Interviewer: What is the target?

Designer: The alpha subunit of archaeal prefoldin, a chaperone. Every structure and binding outcome we discuss is computed, not measured.

Interviewer: The target sequence is MNEQKIKEKYYEYQMTVNQIQQLQQNITNLEKHITELNKIDDNIETITKVELNQETLIPMGNGLFIRGTIKDTSKFIMNVGSGVCVEKTVDEARETVKKQLTEVSSLTDHMKVQVEELMVTIQELQEQIEKMKPE

The starting binder, our first parent, is SAASRRGFPADGDLVDELTKEEIIALARAIREDGLGSDDASVRNVADSLFRELLNAKSDEERVKAFILLRTLYRVFGQ

Predicted starting complex, target first:
């Protein structure tokens, strides 16, 4: 009777641990996305200071570059989803990045609060299990 | 005026103009079509956010939950 209730609480404890682990993985992915957005904002700032028609290295990913020149830094082409690209001014591009940064940060904070609440639940479950054990 | 009536906003800046029913319909579409079945951890968060949206006690809480759900889809959806 009491042993069965202890097993049920232990299973609830394990489910709570798994939920925390899942949230922490999602938080890590969101923090990586925040880092990428901050790097994009820094790149926008840097590119507005580049002199036009100077030779530069254009990254293609994974350490691969091609030589090119920048003809226009007053506007950016931004993929807004579903393969649709739109032209945005410097200010519009920075505003979009800042808005996305705010939204992703808010989601990250929401998940961190959920982790904190589940950590309290773990402490309560541990205390309940300890009280159910025979002396 | 009719020109100032609520429509379907492209971005979050106009989410405050949506009715409760419009927000729920958009959130349902995001949950069913946007996140797929391949990432259980993301789907669990989406389900939690959708329940928060349905249980919201104010328009402000509902809009906040919707923005979180849409952000989840933007980062993890495909």
């Amino acid at each position: 009777m009491n042993e069965q209730k202890i097993k049920e609480k232990y299973y609830e404890y394990q489910m709570t641990v798994n939920q925390i682990q899942q949230l922490q993985q999602n938080i890590t992915n969101l923090e990586k996305h925040i880092t990428e957005l901050n790097k994009i904002d820094d790149n926008i700032e840097t590119i507005t200071k580049v002199e036009l028609n100077q030779e530069t290295l254009i990254p293609m990913g994974n350490g691969l570059f091609i030589r090119g020149t920048i003809k226009d830094t007053s506007k950016f082409i931004m993929n807004v989803g579903s393969g649709v690209c739109v032209e945005k001014t410097v200010d519009e591009a920075r505003e979009t990045v800042k808005k996305q940064l705010t939204e992703v940060s808010s989601l990250t904070d929401h998940m961190k609060v959920q982790v904190e609440e589940l950590m309290v639940t773990i402490q309560e479950l541990q205390e309940q299990i300890e009280k159910m054990k025979p002396e | 005026s009719a020109a100032s009536r609520r429509g379907f906003p492209a971005d979050g800046d106009l989410v405050d103009e949506l009715t409760k029913e419009e927000i729920i319909a958009l959130a349902r579409a995001i949950r069913e079509d946007g996140l797929g079945s391949d990432d259980a951890s993301v789907r669990n968060v989406a389900d939690s956010l959708f329940r928060e949206l349905l249980n919201a006690k104010s328009d402000e809480e509902r809009v906040k939950a919707f923005i979180l759900l849409r952000t989840l889809y933007r980062v993890f959806g495909q």

Where is the site?

Designer: On the target's helices, across Q22 to H33 and Q100 to Q114, facing mainly the binder's fourth and fifth helices. Substitutions are always in the binder, and the partners they touch belong to the target.

Interviewer: The first round makes A to L at position 3, in the first helix, and I to L at position 30, in the third. Neither starts with a steady contact. Would you expect a looser hold?

Designer: No, it is predicted to tighten, so this becomes the parent. L3 meets target L37, and binder F8 gains I40, M78 and N79. Extra hydrophobic burial may help, though L30 cannot be denied a share.

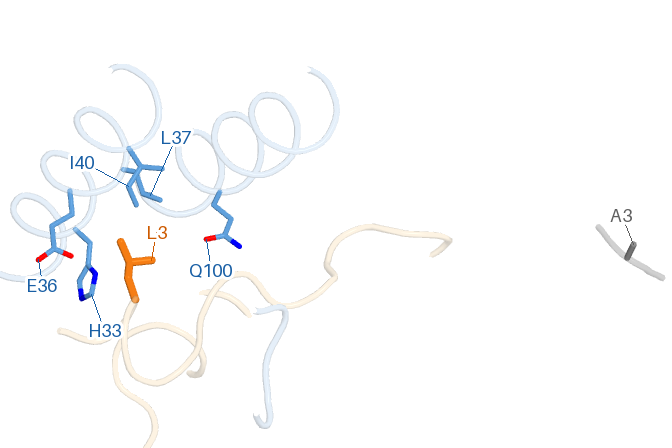
A to L at position 3 near target L37 and I40, with old side chains gray, new ones orange and target residues blue. In every panel, a dashed line is a polar contact in that particular model; some don't hold up in repeat predictions, and the text doesn't count them.

Interviewer: Next, P to D at position 9, a loop residue grazing V80 and Q100, and S to N at position 41, which hydrogen-bonds to Q22 and N26 from the fourth helix. Your best estimate?

Designer: Binding is preserved, by this estimate, and the parent stays. D9 loses contact, while N41 bonds to Q22 and Q25, plausibly an even polar trade.

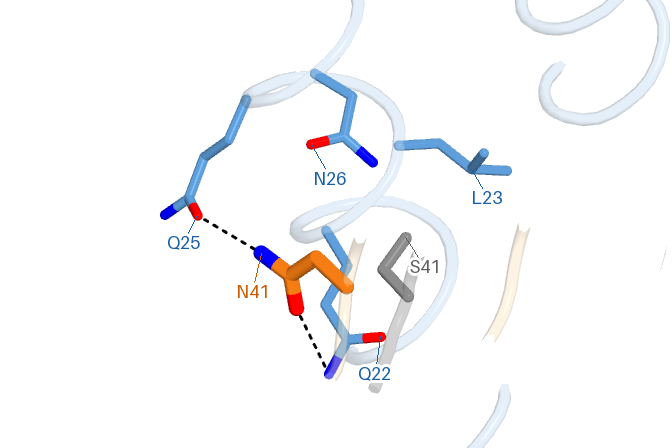
S to N at position 41, beside target Q22, Q25 and N26.

Interviewer: Do S to A at position 1, which brushes E36, and L to M at position 72, against L107 in the fifth helix, weaken the interaction?

Designer: Yes, in the prediction. A1 makes no contact, M72 additionally reaches M111, and binder F8 leaves Q100. The contacts don't clearly explain the decline.

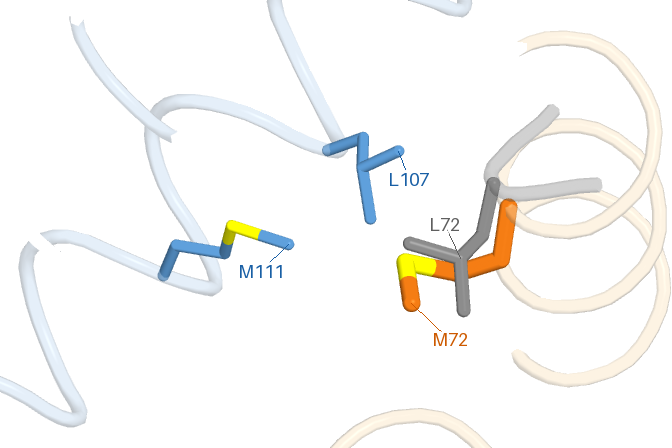
L to M at position 72, beside target L107 and M111.

Interviewer: Binder E52 hydrogen-bonds to H110, and F76 rests on N26 and L30. Would E to K at position 52 and F to L at position 76 loosen the hold?

Designer: Yes, drastically, and no reliable pose is predicted. Losing a hydrogen-bond acceptor or a broad aromatic face could be responsible.

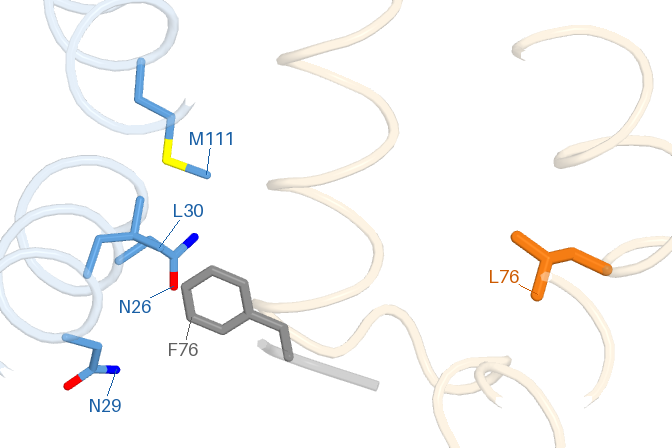
F to L at position 76, overlaid on the parent's pose near target N26, N29 and L30.

Interviewer: Your estimate for S to G at position 1, near E36, with L to G at position 68, which covers S106, L107 and H110?

Designer: Binding weakens greatly, by this estimate. G1 is free and G68 only skims L107. Glycine probably leaves a cavity and destabilizes the fifth helix.

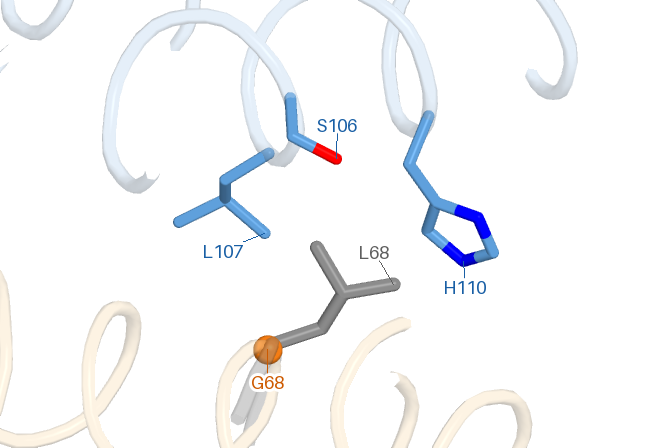
L to G at position 68, facing target S106, L107 and H110.

Interviewer: Binder R6 lightly touches N79 through G81, and T71 sits on E103, V104 and L107. Do R to Y at position 6 and T to S at position 71 weaken the interaction?

Designer: Yes, severely in the model. Y6 finds no partner and S71 keeps only E103, suggesting that threonine's methyl group fills a hydrophobic niche.

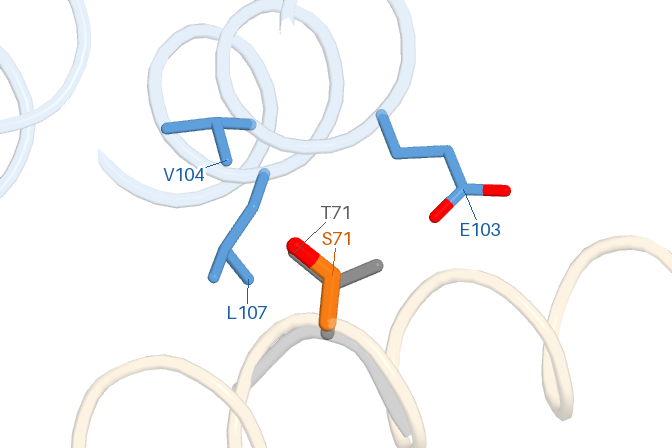
T to S at position 71, facing target E103, V104 and L107.

Interviewer: Would L to A at position 49, against H110, and I to V at position 67, against E103, loosen the hold?

Designer: Yes, a large loss is predicted. V67 retains E103, but A49 no longer reaches the target, making it the likelier cause.

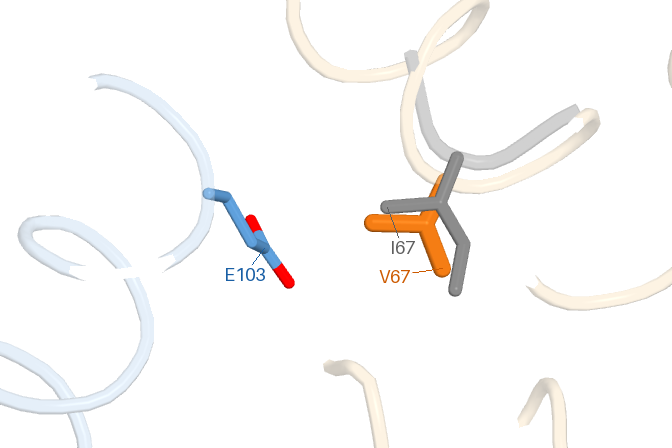
I to V at position 67, beside target E103.

Interviewer: How would you estimate A to S at position 2, grazing H33, with R to E at position 74, which forms a salt bridge with E103?

Designer: As much weaker. S2 loses contact, and E74 puts a negative charge beside E103, probably turning attraction into repulsion.

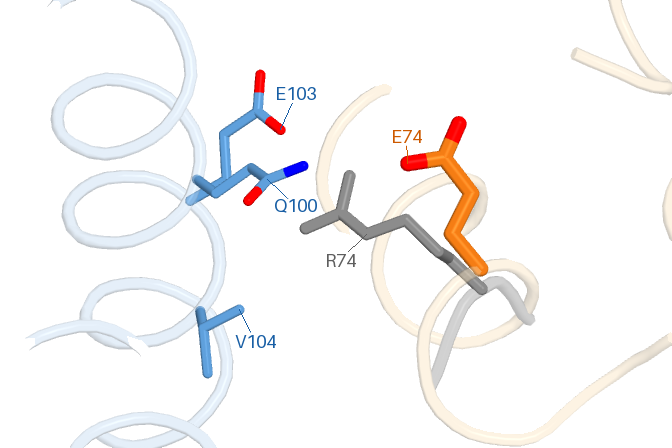
R to E at position 74, near target Q100, E103 and V104.

Interviewer: Do S to V at position 1, near E36, and D to I at position 13, a second-helix residue paired with K99, weaken the interaction?

Designer: Yes, it is computed to weaken. V1 touches nothing steadily, and I13 cannot form the salt bridge. That may be the cost, though binder L3 and F8 also lose contacts.

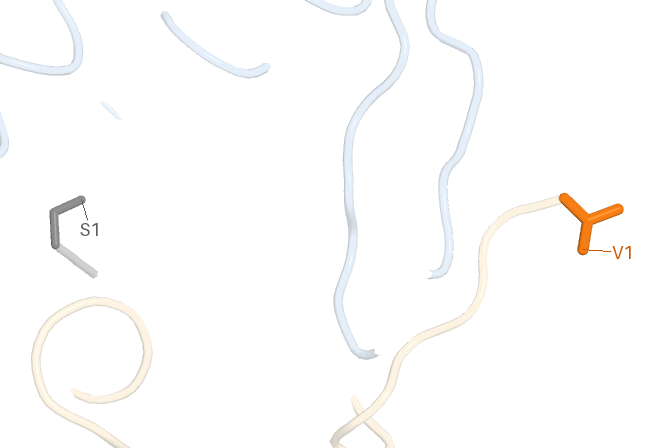
S to V at position 1, with no target residue close enough to show.

Interviewer: In the fourth helix, V42 brushes N26 and V45 leans on M111. Would V to I at position 42 and V to S at position 45 loosen the hold?

Designer: No, it is predicted to tighten, giving a new parent. I42 still only brushes N26, whereas S45 hydrogen-bonds to it. A hydroxyl seems to suit that amide, although the substitutions aren't separated.

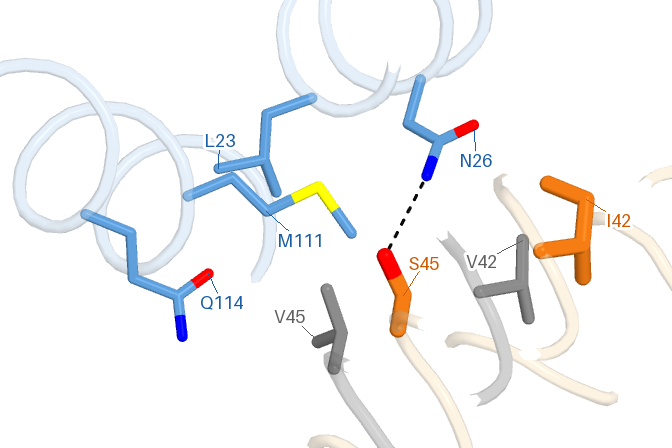
V to I at position 42 and V to S at position 45, near target N26 and M111.

Interviewer: Your estimate for L to M at position 49, now skimming L107 and H110, with E to N at position 52, bonded to H110?

Designer: Far weaker. M49 settles against L107, but N52 loses the bond. Both rounds replacing E52 fare badly, hinting that its reach and charge matter.

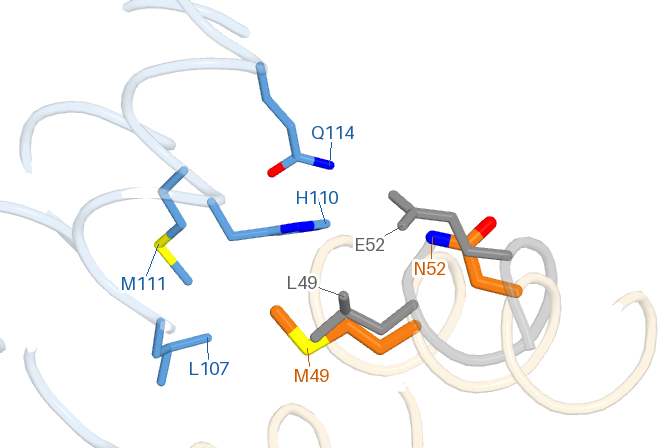
L to M at position 49 and E to N at position 52, near target L107 and H110.

Interviewer: Do L to K at position 35, an unengaged loop residue, and S to G at position 41, touching Q22 and N26, weaken the interaction?

Designer: No, it is essentially unaffected in the prediction, and the parent stays. K35 remains free, and G41 keeps the backbone hydrogen bond to N26, which may suffice.

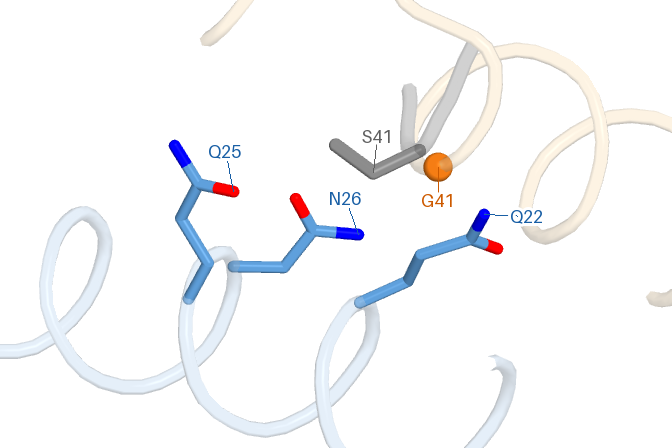
S to G at position 41, near target Q22 and N26.

Interviewer: Would S to G at position 41 loosen the hold alongside N to A at position 44, which hydrogen-bonds to Q22?

Designer: No, the predicted hold is unchanged, so neither is kept. G41 still bonds to N26 and A44 merely grazes Q22. Perhaps water readily replaces the lost polar bonds.

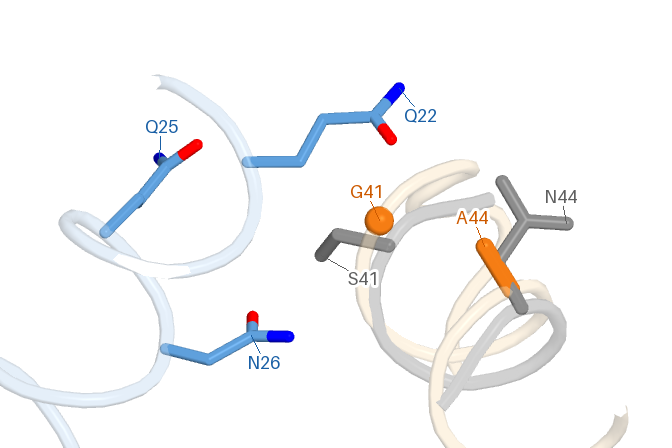
S to G at position 41 and N to A at position 44, near target Q22 and N26.

Interviewer: Your estimate for D to E at position 39, in a loop brushing Q25, with R to Y at position 70, salt-bridged to E103?

Designer: Weaker, by this estimate. E39 behaves like its predecessor, while Y70 loses contact, so the missing positive charge is the likely reason.

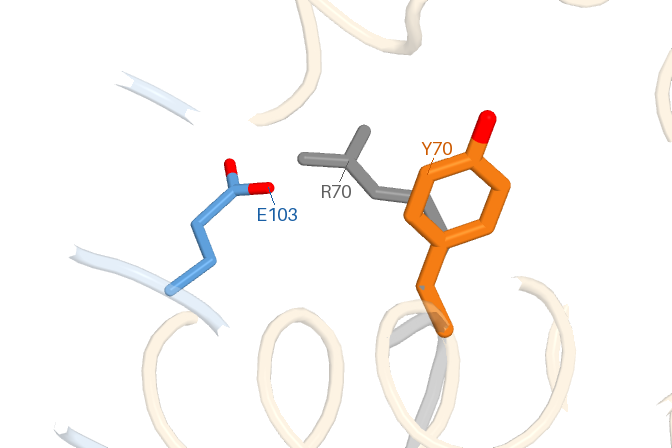
R to Y at position 70, near target E103.

Interviewer: Do I to Y at position 42, grazing N26, and S to L at position 48, grazing Q114, weaken the interaction?

Designer: No, it is predicted to stay much the same, and the parent stands. Both contacts remain light, so these positions probably have room for bulk.

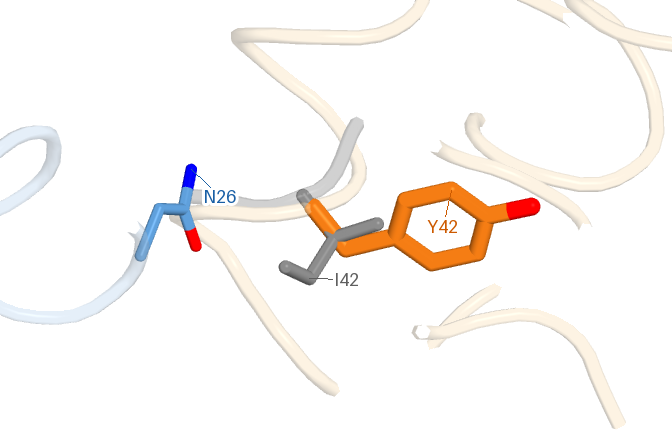
I to Y at position 42, near target N26.

Interviewer: Binder R74 touches Q100 and E103, and V75 lies on L30 and H33. Would R to M at position 74 and V to P at position 75 loosen the hold?

Designer: Yes, sharply, with no trustworthy pose predicted. Methionine cannot form the salt bridge, and proline probably disrupts the helix.

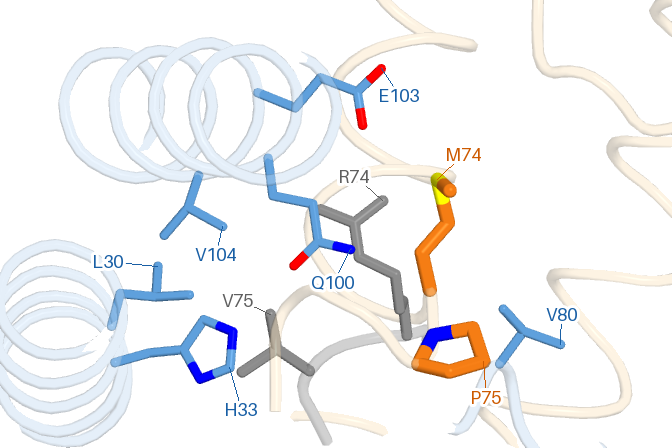
R to M at position 74 and V to P at position 75, overlaid on the parent's pose near target L30, H33 and E103.

Interviewer: Your estimate for T to E at position 71, on E103, V104 and L107, with L to Y at position 72, on L107?

Designer: Weaker. Y72 reaches M111, but the pose shifts and binder R74 loses its salt bridge. E71 gives up V104 and L107, as serine did, and probably repels E103.

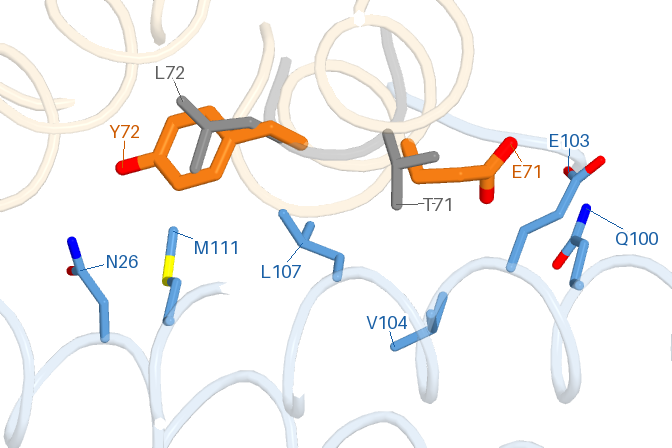
T to E at position 71 and L to Y at position 72, near target E103, L107 and M111.

Interviewer: Do A to R at position 40, which has no steady partner, and I to V at position 67, against E103, weaken the interaction?

Designer: No, the modelled interaction is essentially unaffected, and neither is kept. R40 stays free and V67 retains E103. That tolerance points to position 49 in the earlier pairing.

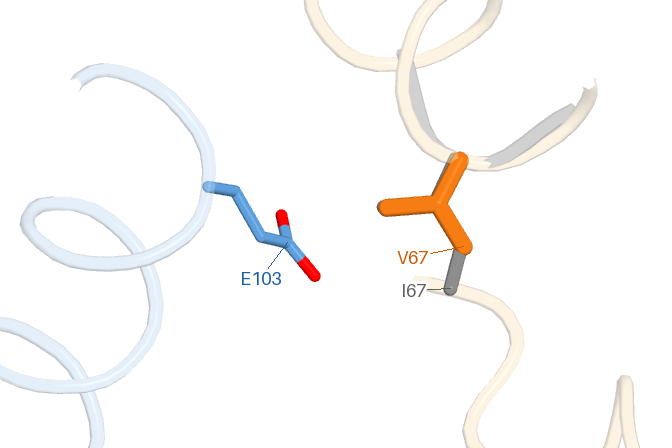
I to V at position 67, against target E103.

Interviewer: Which design comes out best?

Designer: The one carrying L3, L30, I42 and S45, with a confident predicted interface: SALSRRGFPADGDLVDELTKEEIIALARALREDGLGSDDASIRNSADSLFRELLNAKSDEERVKAFILLRTLYRVFGQ

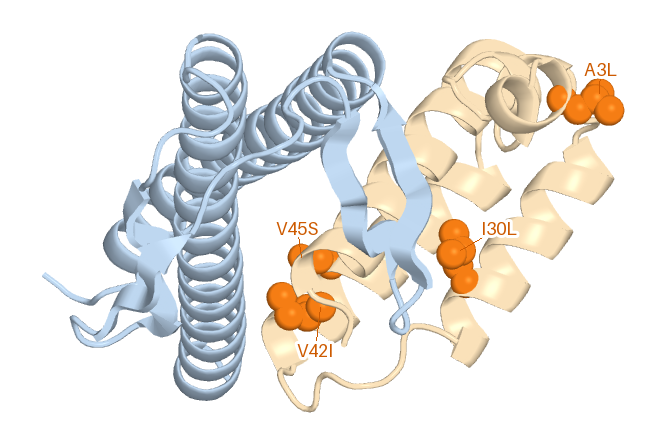
The final complex, target pale blue and binder pale orange, with substituted side chains as orange spheres.

Interviewer: What does this target want from a binder?

Designer: The predictions favor a fifth helix with L68, T71 and L72 around target L107, V75 and F76 over target L30, and positive R70 and R74 beside target E103. From the fourth helix, they favor L49 and E52 near target H110, and a small polar S45 for target N26. Binder positions 40, 41, 42, 44, 48 and 67 look tolerant.

Since substitutions come in pairs, individual roles remain inferences. The predictions argue against shrinking binder positions 49, 68 or 71, lengthening 72, removing the charges at 13, 52, 70 or 74, placing acids beside target E103, and putting glycine or proline in the fifth helix.